# A nanobody against the helix and loops of a YokU family protein

This site on a YokU family protein from Bacillaceae posed a problem of mixed chemistry. A binder had to cover exposed aromatic rings on a helix while accommodating the charged side chains and polar loop backbone around them.

Target sequence: MNCMWCENNQIKEAKKDCYWILPDGLSSVQILQVPALSCKNCGLYLTDEMNHEIDFALYTRNLPTRKKEILYEELINAPYKATF

Starting nanobody (VHH): QVQLVESGGGLVQPGGSLRLSCAASGFTNLFSSAPVVGWFRQAPGQGLEAVAAILKKGGYIYYADSVKGRFTISRDNSKNTLYLQMNSLRAEDTAVYYCAAFVLDYYSPDGYKAYWGQGTLVTVSS

In silico complex, binder last:
């Protein structure tokens, strides 16, 4: 796979702690150990698809408490919100 | 009261097509205004799986890897209706399909709540 910025083919899978603005635009959360890509030339980055998948999870998953930090694995494994 | 009603499910042979519809009532611009709207499915004995969604932020459209290239989500804002076109259906697509909308809600602890339909059964079998 090639880097989206410099086309270098030396891309590794990595993990990164990220601050995310919640979809309401007012609050933030730190998401720990987010899957990322590491380019020797450009550093750590997330693709647009990776960013949108986190937004999707933040909109739709039922988190057990309001937290300022959450592990990525906890976020993507939380149940979906329900109104049943 | 807000209601989501799915339709278009049924029995179909592998390789066939179905089009699901989800009509919203009690919230006239639900599918155009909600931060996330989408289709989810649950096969017998399985957990709930996101199939396709439209995110208002950035106009991004999500698809599960298992349906990319075969399913298309769309909406008609004038009819307050969400659609899922399902082509090249496979046995593993057999599930109850739910539409959902996730909206801002000031009274919820995290500021959001979900509306879910009752589901429509899709069975793909020879």
């Amino acid at each position: 796979m090639n880097c989206m910025w410099c086309e270098n083919n030396q891309i590794k899978e990595a993990k990164k702690d990220c601050y995310w603005i919640l979809p309401d635009g007012l609050s933030s959360v730190q998401i720990l150990q987010v899957p990322a890509l590491s380019c020797k030339n450009c550093g750590l980055y997330l693709t647009d698809e990776m960013n949108h998948e986190i937004d999707f999870a933040l909109y739709t998953r039922n988190l057990p408490t309001r937290k300022k930090e959450i592990l990525y694995e906890e976020l993507i494994n939380a149940p979906y919100k329900a109104t049943f | 009261q807000v209601q989501l009603v799915e339709s278009g499910g049924g029995l179909v042979q592998p390789g066939g097509s179905l089009r699901l519809s989800c009509a919203a009532s009690g919230f006239t611009n639900l599918f155009s205004s909600a931060p996330v709207v989408g289709w989810f499915r649950q096969a017998p004995g399985q957990g709930l799986e996101a199939v396709a969604a439209i995110l208002k932020k950035g106009g991004y459209i999500y698809y599960a890897d298992s349906v990319k290239g075969r399913f298309t989500i769309s909406r008609d804002n004038s009819k307050n209706t969400l659609y899922l076109q399902m082509n090249s259906l496979r046995a593993e697509d057999t599930a109850v399909y739910y539409c959902a909308a996730f909206v801002l809600d000031y009274y919820s602890p995290d500021g959001y709540k979900a509306y879910w339909g009752q589901g429509t059964l899709v069975t793909v079998s020879s």

All structures were computed, and each mutation's effect was judged from the predicted interface rather than measured. Numbering is sequential along each chain, with no antibody scheme, and mutated positions always belong to the binder.

At the start, CDR1, CDR2 and nearby framework residues covered target F56 and Y59, while CDR3 reached target P23 and K81.

## CDR3 and CDR2 around the target's helix

Y to E at position 112 came out ahead of the start in the prediction and became the current lead. The tyrosine had rested against target P23, Y59 and K81, whereas glutamate formed a salt bridge with K81. Binder D110 lost its own bridge to that lysine, and binder K68 lost one to target E49, so added charge pairing did not obviously explain the gain.

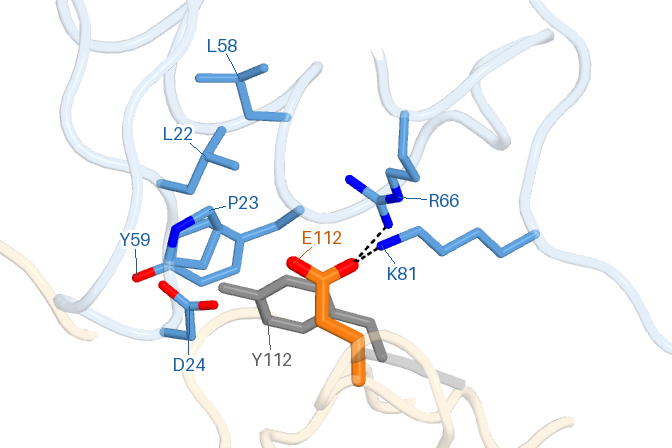
Y to E at position 112, with the old side chain gray, the new one orange and target residues, including P23, Y59 and K81, blue. Dashes in these pictures mark polar contacts in a single prediction; the text follows the consensus of the predictions, so the two can differ.

A mutant combining Y to L at position 60, F to W at position 102 and L to T at position 104 fell far behind the current lead. The original residues had touched target H52, T60 and K81, and P23 and D24, respectively. No reliable binding arrangement was predicted, leaving no new contacts to interpret.

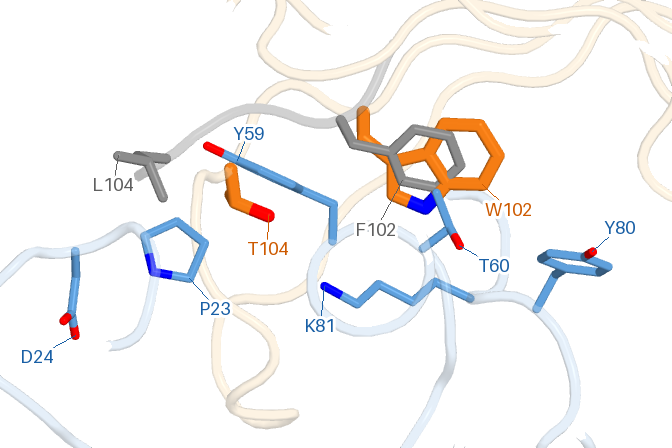
F to W at position 102 and L to T at position 104, near target P23, D24, T60 and K81.

The prediction put A to W at position 53, L to I at position 55 and D to Q at position 110, made together, far behind. Tryptophan kept alanine's contact with target F56, but isoleucine left that ring and only grazed target H52, while glutamine brushed target R66. The binder shifted, and its Y62 also left F56. Crowding over the helix was a possible cause.

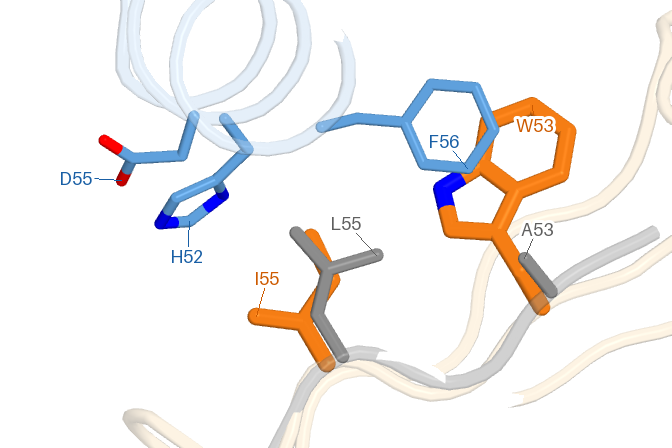
L to I at position 55 and A to W at position 53, beside target H52, D55 and F56.

With Y to S at position 60, F to L at position 102 and L to F at position 104, the next mutant came out far behind. Replacing these partners of target H52, T60, K81, P23 and D24 again left the binder's placement uncertain, and no single mutation could be blamed.

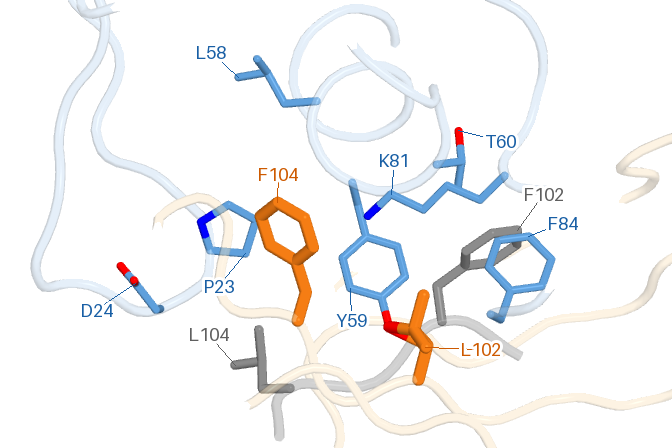
L to F at position 104 and F to L at position 102, near target P23, D24, T60 and K81.

E to V at position 112 moved ahead in the prediction and was carried forward. Valine exchanged the salt bridge for packing against target P23, Y59 and K81. Binder D110 regained its bridge to K81 and paired its backbone with that of target D24, although some packing on target T60 and F84 was lost. Since both valine and glutamate had outdone tyrosine, a smaller side chain may have let CDR3 settle more easily.

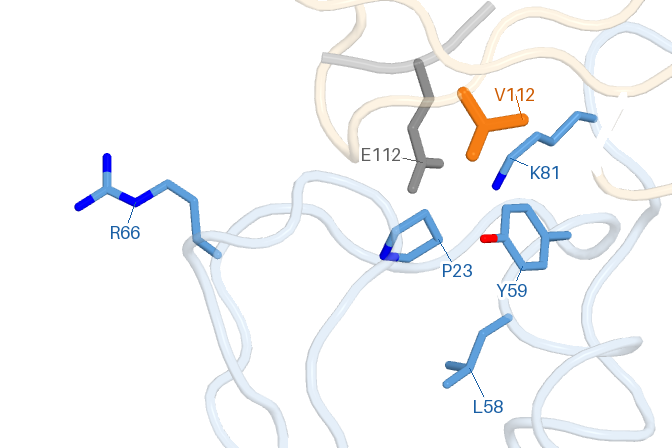
E to V at position 112, with target P23, Y59 and K81 among its neighbors.

Y to S at position 106 came out about level with the current lead and was not kept. Neither side chain made a lasting contact with the target in this setting, consistent with the lack of effect.

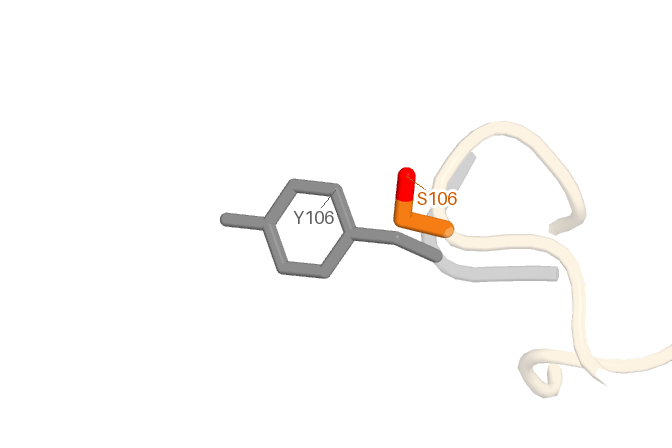
Y to S at position 106, with no target residue near enough to draw.

## CDR1 and the neighboring CDR2

Together, P to V at position 35, L to W at position 55 and K to R at position 57 finished behind in the prediction. Valine preserved the contact with target Y59, and arginine the salt bridge with target D55. Tryptophan lay against target D55 and F56, where leucine had met H52 and F56. Binder W116 gained a backbone hydrogen bond to target T83, but binder Y62 lost F56, perhaps because of the added bulk nearby.

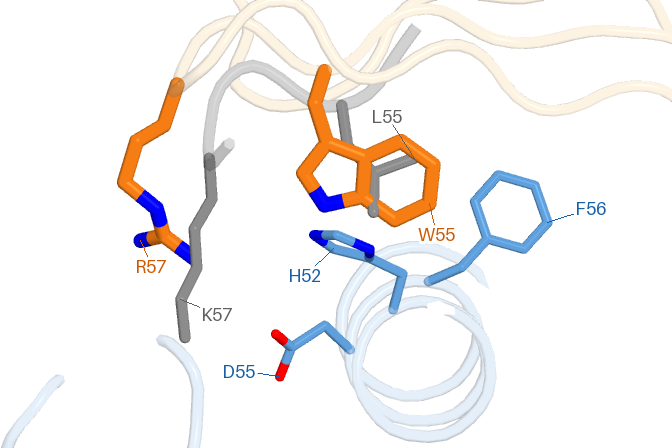
L to W at position 55 and K to R at position 57, beside target H52, D55 and F56.

On its own, P to V at position 35 roughly tied with the current lead, which stayed in place. Valine covered target Y59 as proline had. Binder V36 picked up target T60, while binder D110 lost its backbone bond to target D24 and binder V112 left Y59. The tie suggested that the previous setback involved the CDR2 mutations.

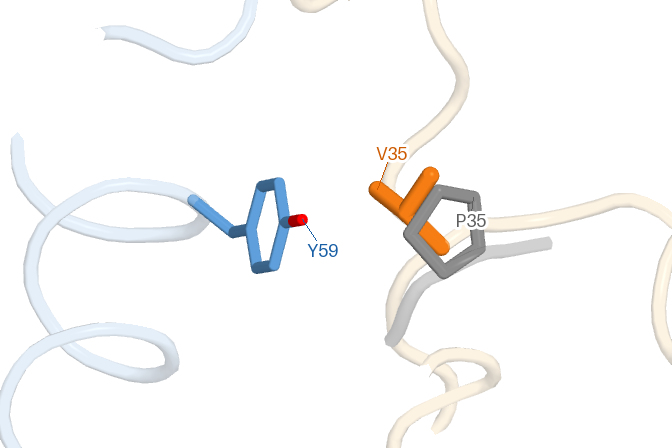
P to V at position 35, next to target Y59.

S to A at position 32 left the prediction essentially unchanged and was not adopted. Neither residue engaged the target steadily. Binder Y98 and W116 gained packing against target F84, without evident benefit.

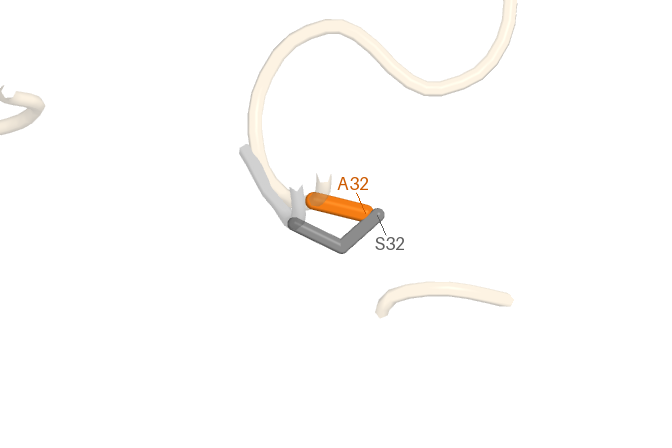
S to A at position 32, with no target residue in drawing range.

## CDR3, CDR2 and the loops flanking the helix

A mutant carrying L to E at position 104, Y to S at position 106 and V to E at position 112 came out ahead in the prediction and became the current lead. The binder moved into a different pose. Position 104 traded packing on target P23 for a backbone hydrogen bond to target K81, while position 112 gave up its packing and only skimmed that lysine. Binder D110 lost its bonds to target D24 and K81.

Unlike the tyrosine before it, binder S106 hydrogen-bonded to the backbone of target L58 and R61, bonded to K81 and nestled against L63. In this pose, neighboring binder Y107 sat among target L22, V29, L58, L63, T65 and K68. Serine alone had changed little, and glutamate at 112 had earlier trailed valine, so the gain may have depended on the combination or on E104, which was never tried alone.

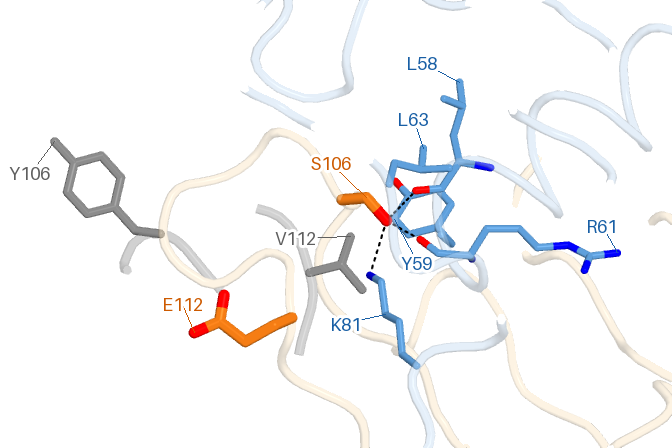
Y to S at position 106 and V to E at position 112 near target L58, R61, L63 and K81, with the old binder laid onto the new pose.

Combining Y to K at position 60, Y to L at position 62 and Y to N at position 107 put the binder far behind the current lead. Lysine still touched target H52, and leucine met target H52, E53 and F56, where tyrosine had only grazed F56. Asparagine, however, kept none of the contacts of binder Y107, and the pose changed. The emptied, largely hydrophobic pocket was a likely contributor.

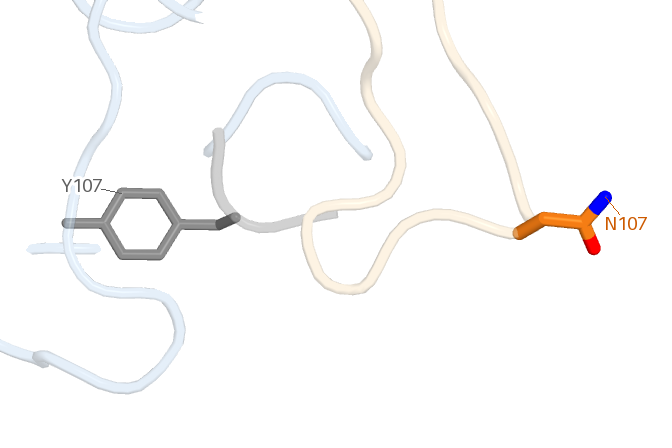
Y to N at position 107, with the old binder overlaid on the new pose.

G to T at position 58, Y to R at position 60 and F to Y at position 102 jointly came out behind. Threonine reached target H52, which glycine had not. Arginine kept the packing on H52, hydrogen-bonded to it and touched target E49. Tyrosine retained phenylalanine's partners and added a hydrogen bond to the backbone of target K81. These added contacts did not explain the decline.

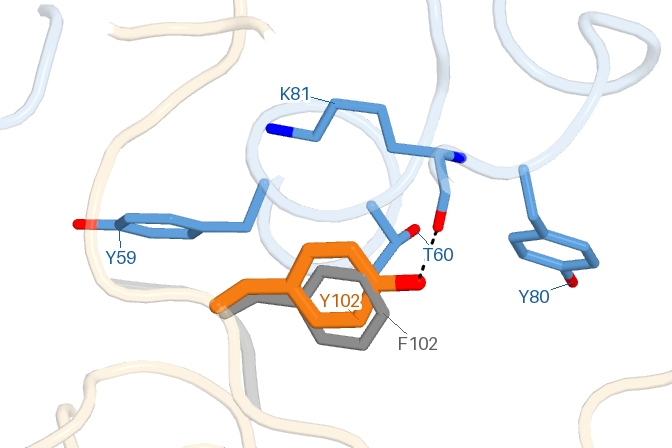
F to Y at position 102, among target Y59, T60, Y80 and K81.

The mutant with S to E at position 106, Y to D at position 107 and D to G at position 110 landed far behind in the prediction. Both new acidic residues lost hold of the target, glycine barely reached target D24, and the binder shifted. Carboxylates probably suited neither the backbone site used by serine nor the pocket used by tyrosine.

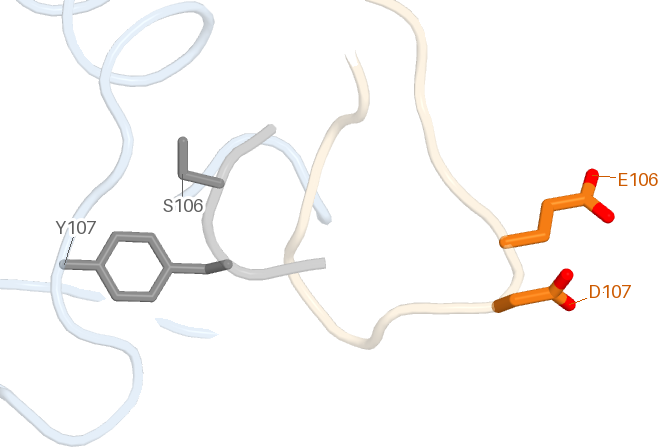
Y to D at position 107 and S to E at position 106, with the old binder superposed on the new pose.

Y to S at position 107, made alone, also came out far behind. Serine had no steady contact with the pocket around target L22, V29 and L63. As the binder moved, its E104 lost the backbone bond to target K81 and its D105 left target P23. The large ring appeared to anchor this whole stretch of CDR3.

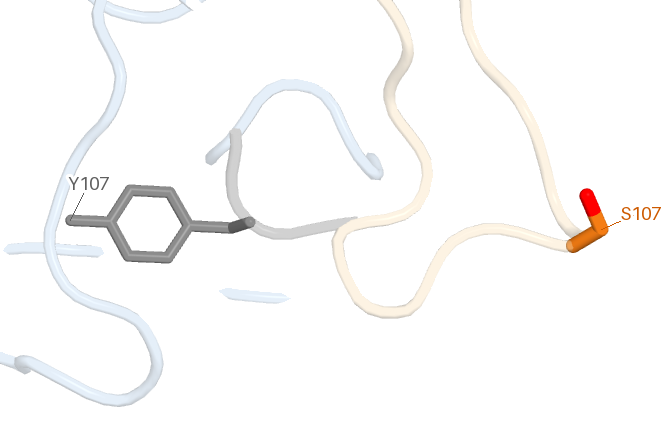
Y to S at position 107, with the old binder laid onto the new pose.

A combination of F to I at position 102, Y to S at position 107 and E to L at position 112 ended far behind the current lead. Isoleucine only brushed target Y59 and T60, where phenylalanine had packed, and serine again left the pocket vacant. In the altered pose, leucine gained packing against target P23, Y59 and K81, which evidently did not compensate.

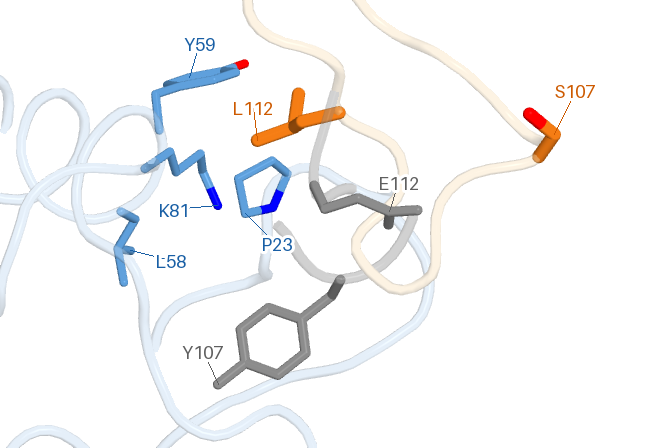
Y to S at position 107 and E to L at position 112, with target P23, Y59 and K81 and the old binder overlaid on the new pose.

For F to L at position 102, the prediction placed the mutant behind. Leucine held on to target Y59 and T60 but no longer reached K81, and binder W116 lost both its packing and its hydrogen bond with that lysine. The broader phenyl ring may have helped seat this target loop against the framework.

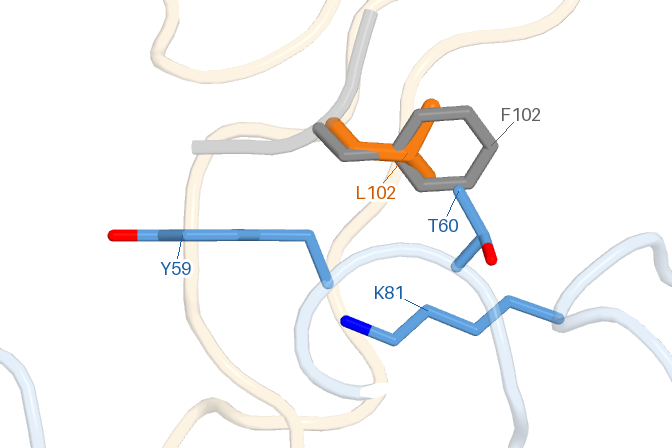
F to L at position 102, beside target Y59, T60 and K81.

S to E at position 106 by itself came out far behind. Serine's hydrogen bonds to target L58, R61 and K81 vanished, glutamate found no steady partner, and the pose changed. A small hydroxyl can donate a hydrogen bond to a backbone carbonyl at close quarters. Charged glutamate cannot, and it was probably too long as well.

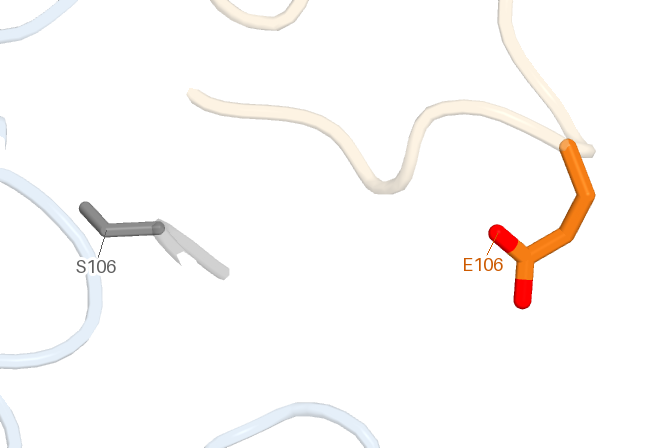
S to E at position 106, with the old binder superposed on the new pose.

E to Y at position 112 dropped the binder far behind in the prediction. Where glutamate had hardly touched target K81, tyrosine resumed its original packing on P23, Y59 and K81. The binder shifted, however, with its F102 leaving Y59 and its E104 losing the bond to K81. The ring may have competed with the rest of CDR3 for this surface.

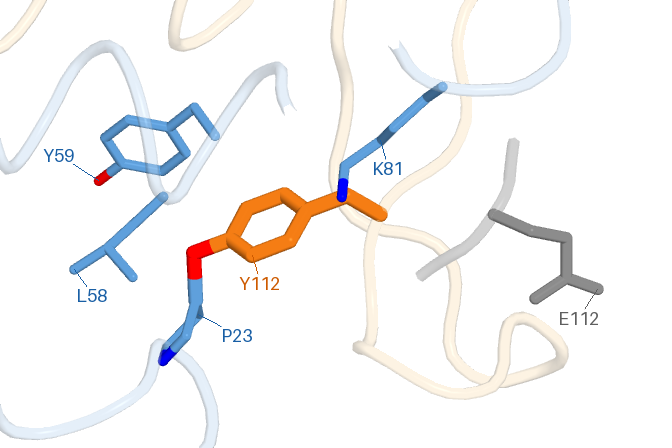
E to Y at position 112 near target P23, Y59 and K81, with the old binder laid onto the new pose.

With Y to D at position 107, the mutant finished far behind the current lead. Aspartate made none of tyrosine's pocket contacts, and the binder changed pose. Burying a charge is costly, but neutral serine had fared similarly, so the missing ring was the simpler explanation.

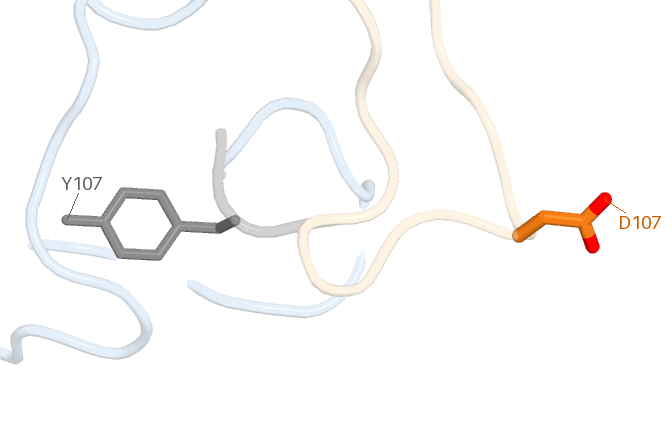
Y to D at position 107, with the old binder overlaid on the new pose.

## The whole interface

The best design overall carried L to E at position 104, Y to S at position 106 and Y to E at position 112. It came out far ahead of the start, with a confidently predicted interface.

Final sequence: QVQLVESGGGLVQPGGSLRLSCAASGFTNLFSSAPVVGWFRQAPGQGLEAVAAILKKGGYIYYADSVKGRFTISRDNSKNTLYLQMNSLRAEDTAVYYCAAFVEDSYSPDGEKAYWGQGTLVTVSS

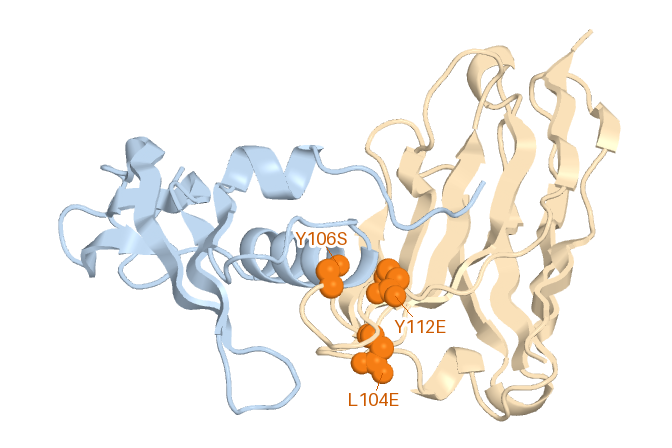
The final complex, with the target pale blue, the binder pale orange and the side chains that differ from the start as orange spheres.

The predictions favored a binder whose CDR3 placed a large aromatic residue, Y107, in the pocket around target L22, V29, L58 and L63, next to a small hydrogen-bond donor, S106, against the target backbone. This arrangement appeared with glutamates at positions 104 and 112. At position 102 they preferred phenylalanine, spanning target Y59, T60 and K81.

Along the helix, the favored design kept compact nonpolar residues at binder positions 35, 36, 50, 53 and 55 over target F56 and Y59, with binder K57 paired to target D55 and binder Y60 on target H52. Framework residues F40, L48, Y98 and W116 covered the target's tail from Y80 to F84.

The predictions disfavored short polar residues at 107, glutamate at 106, leucine at 102 and tyrosine at 112, as well as combinations that put tryptophan at 53 or 55. Extra contacts elsewhere did not make up for unseating binder S106 or Y107.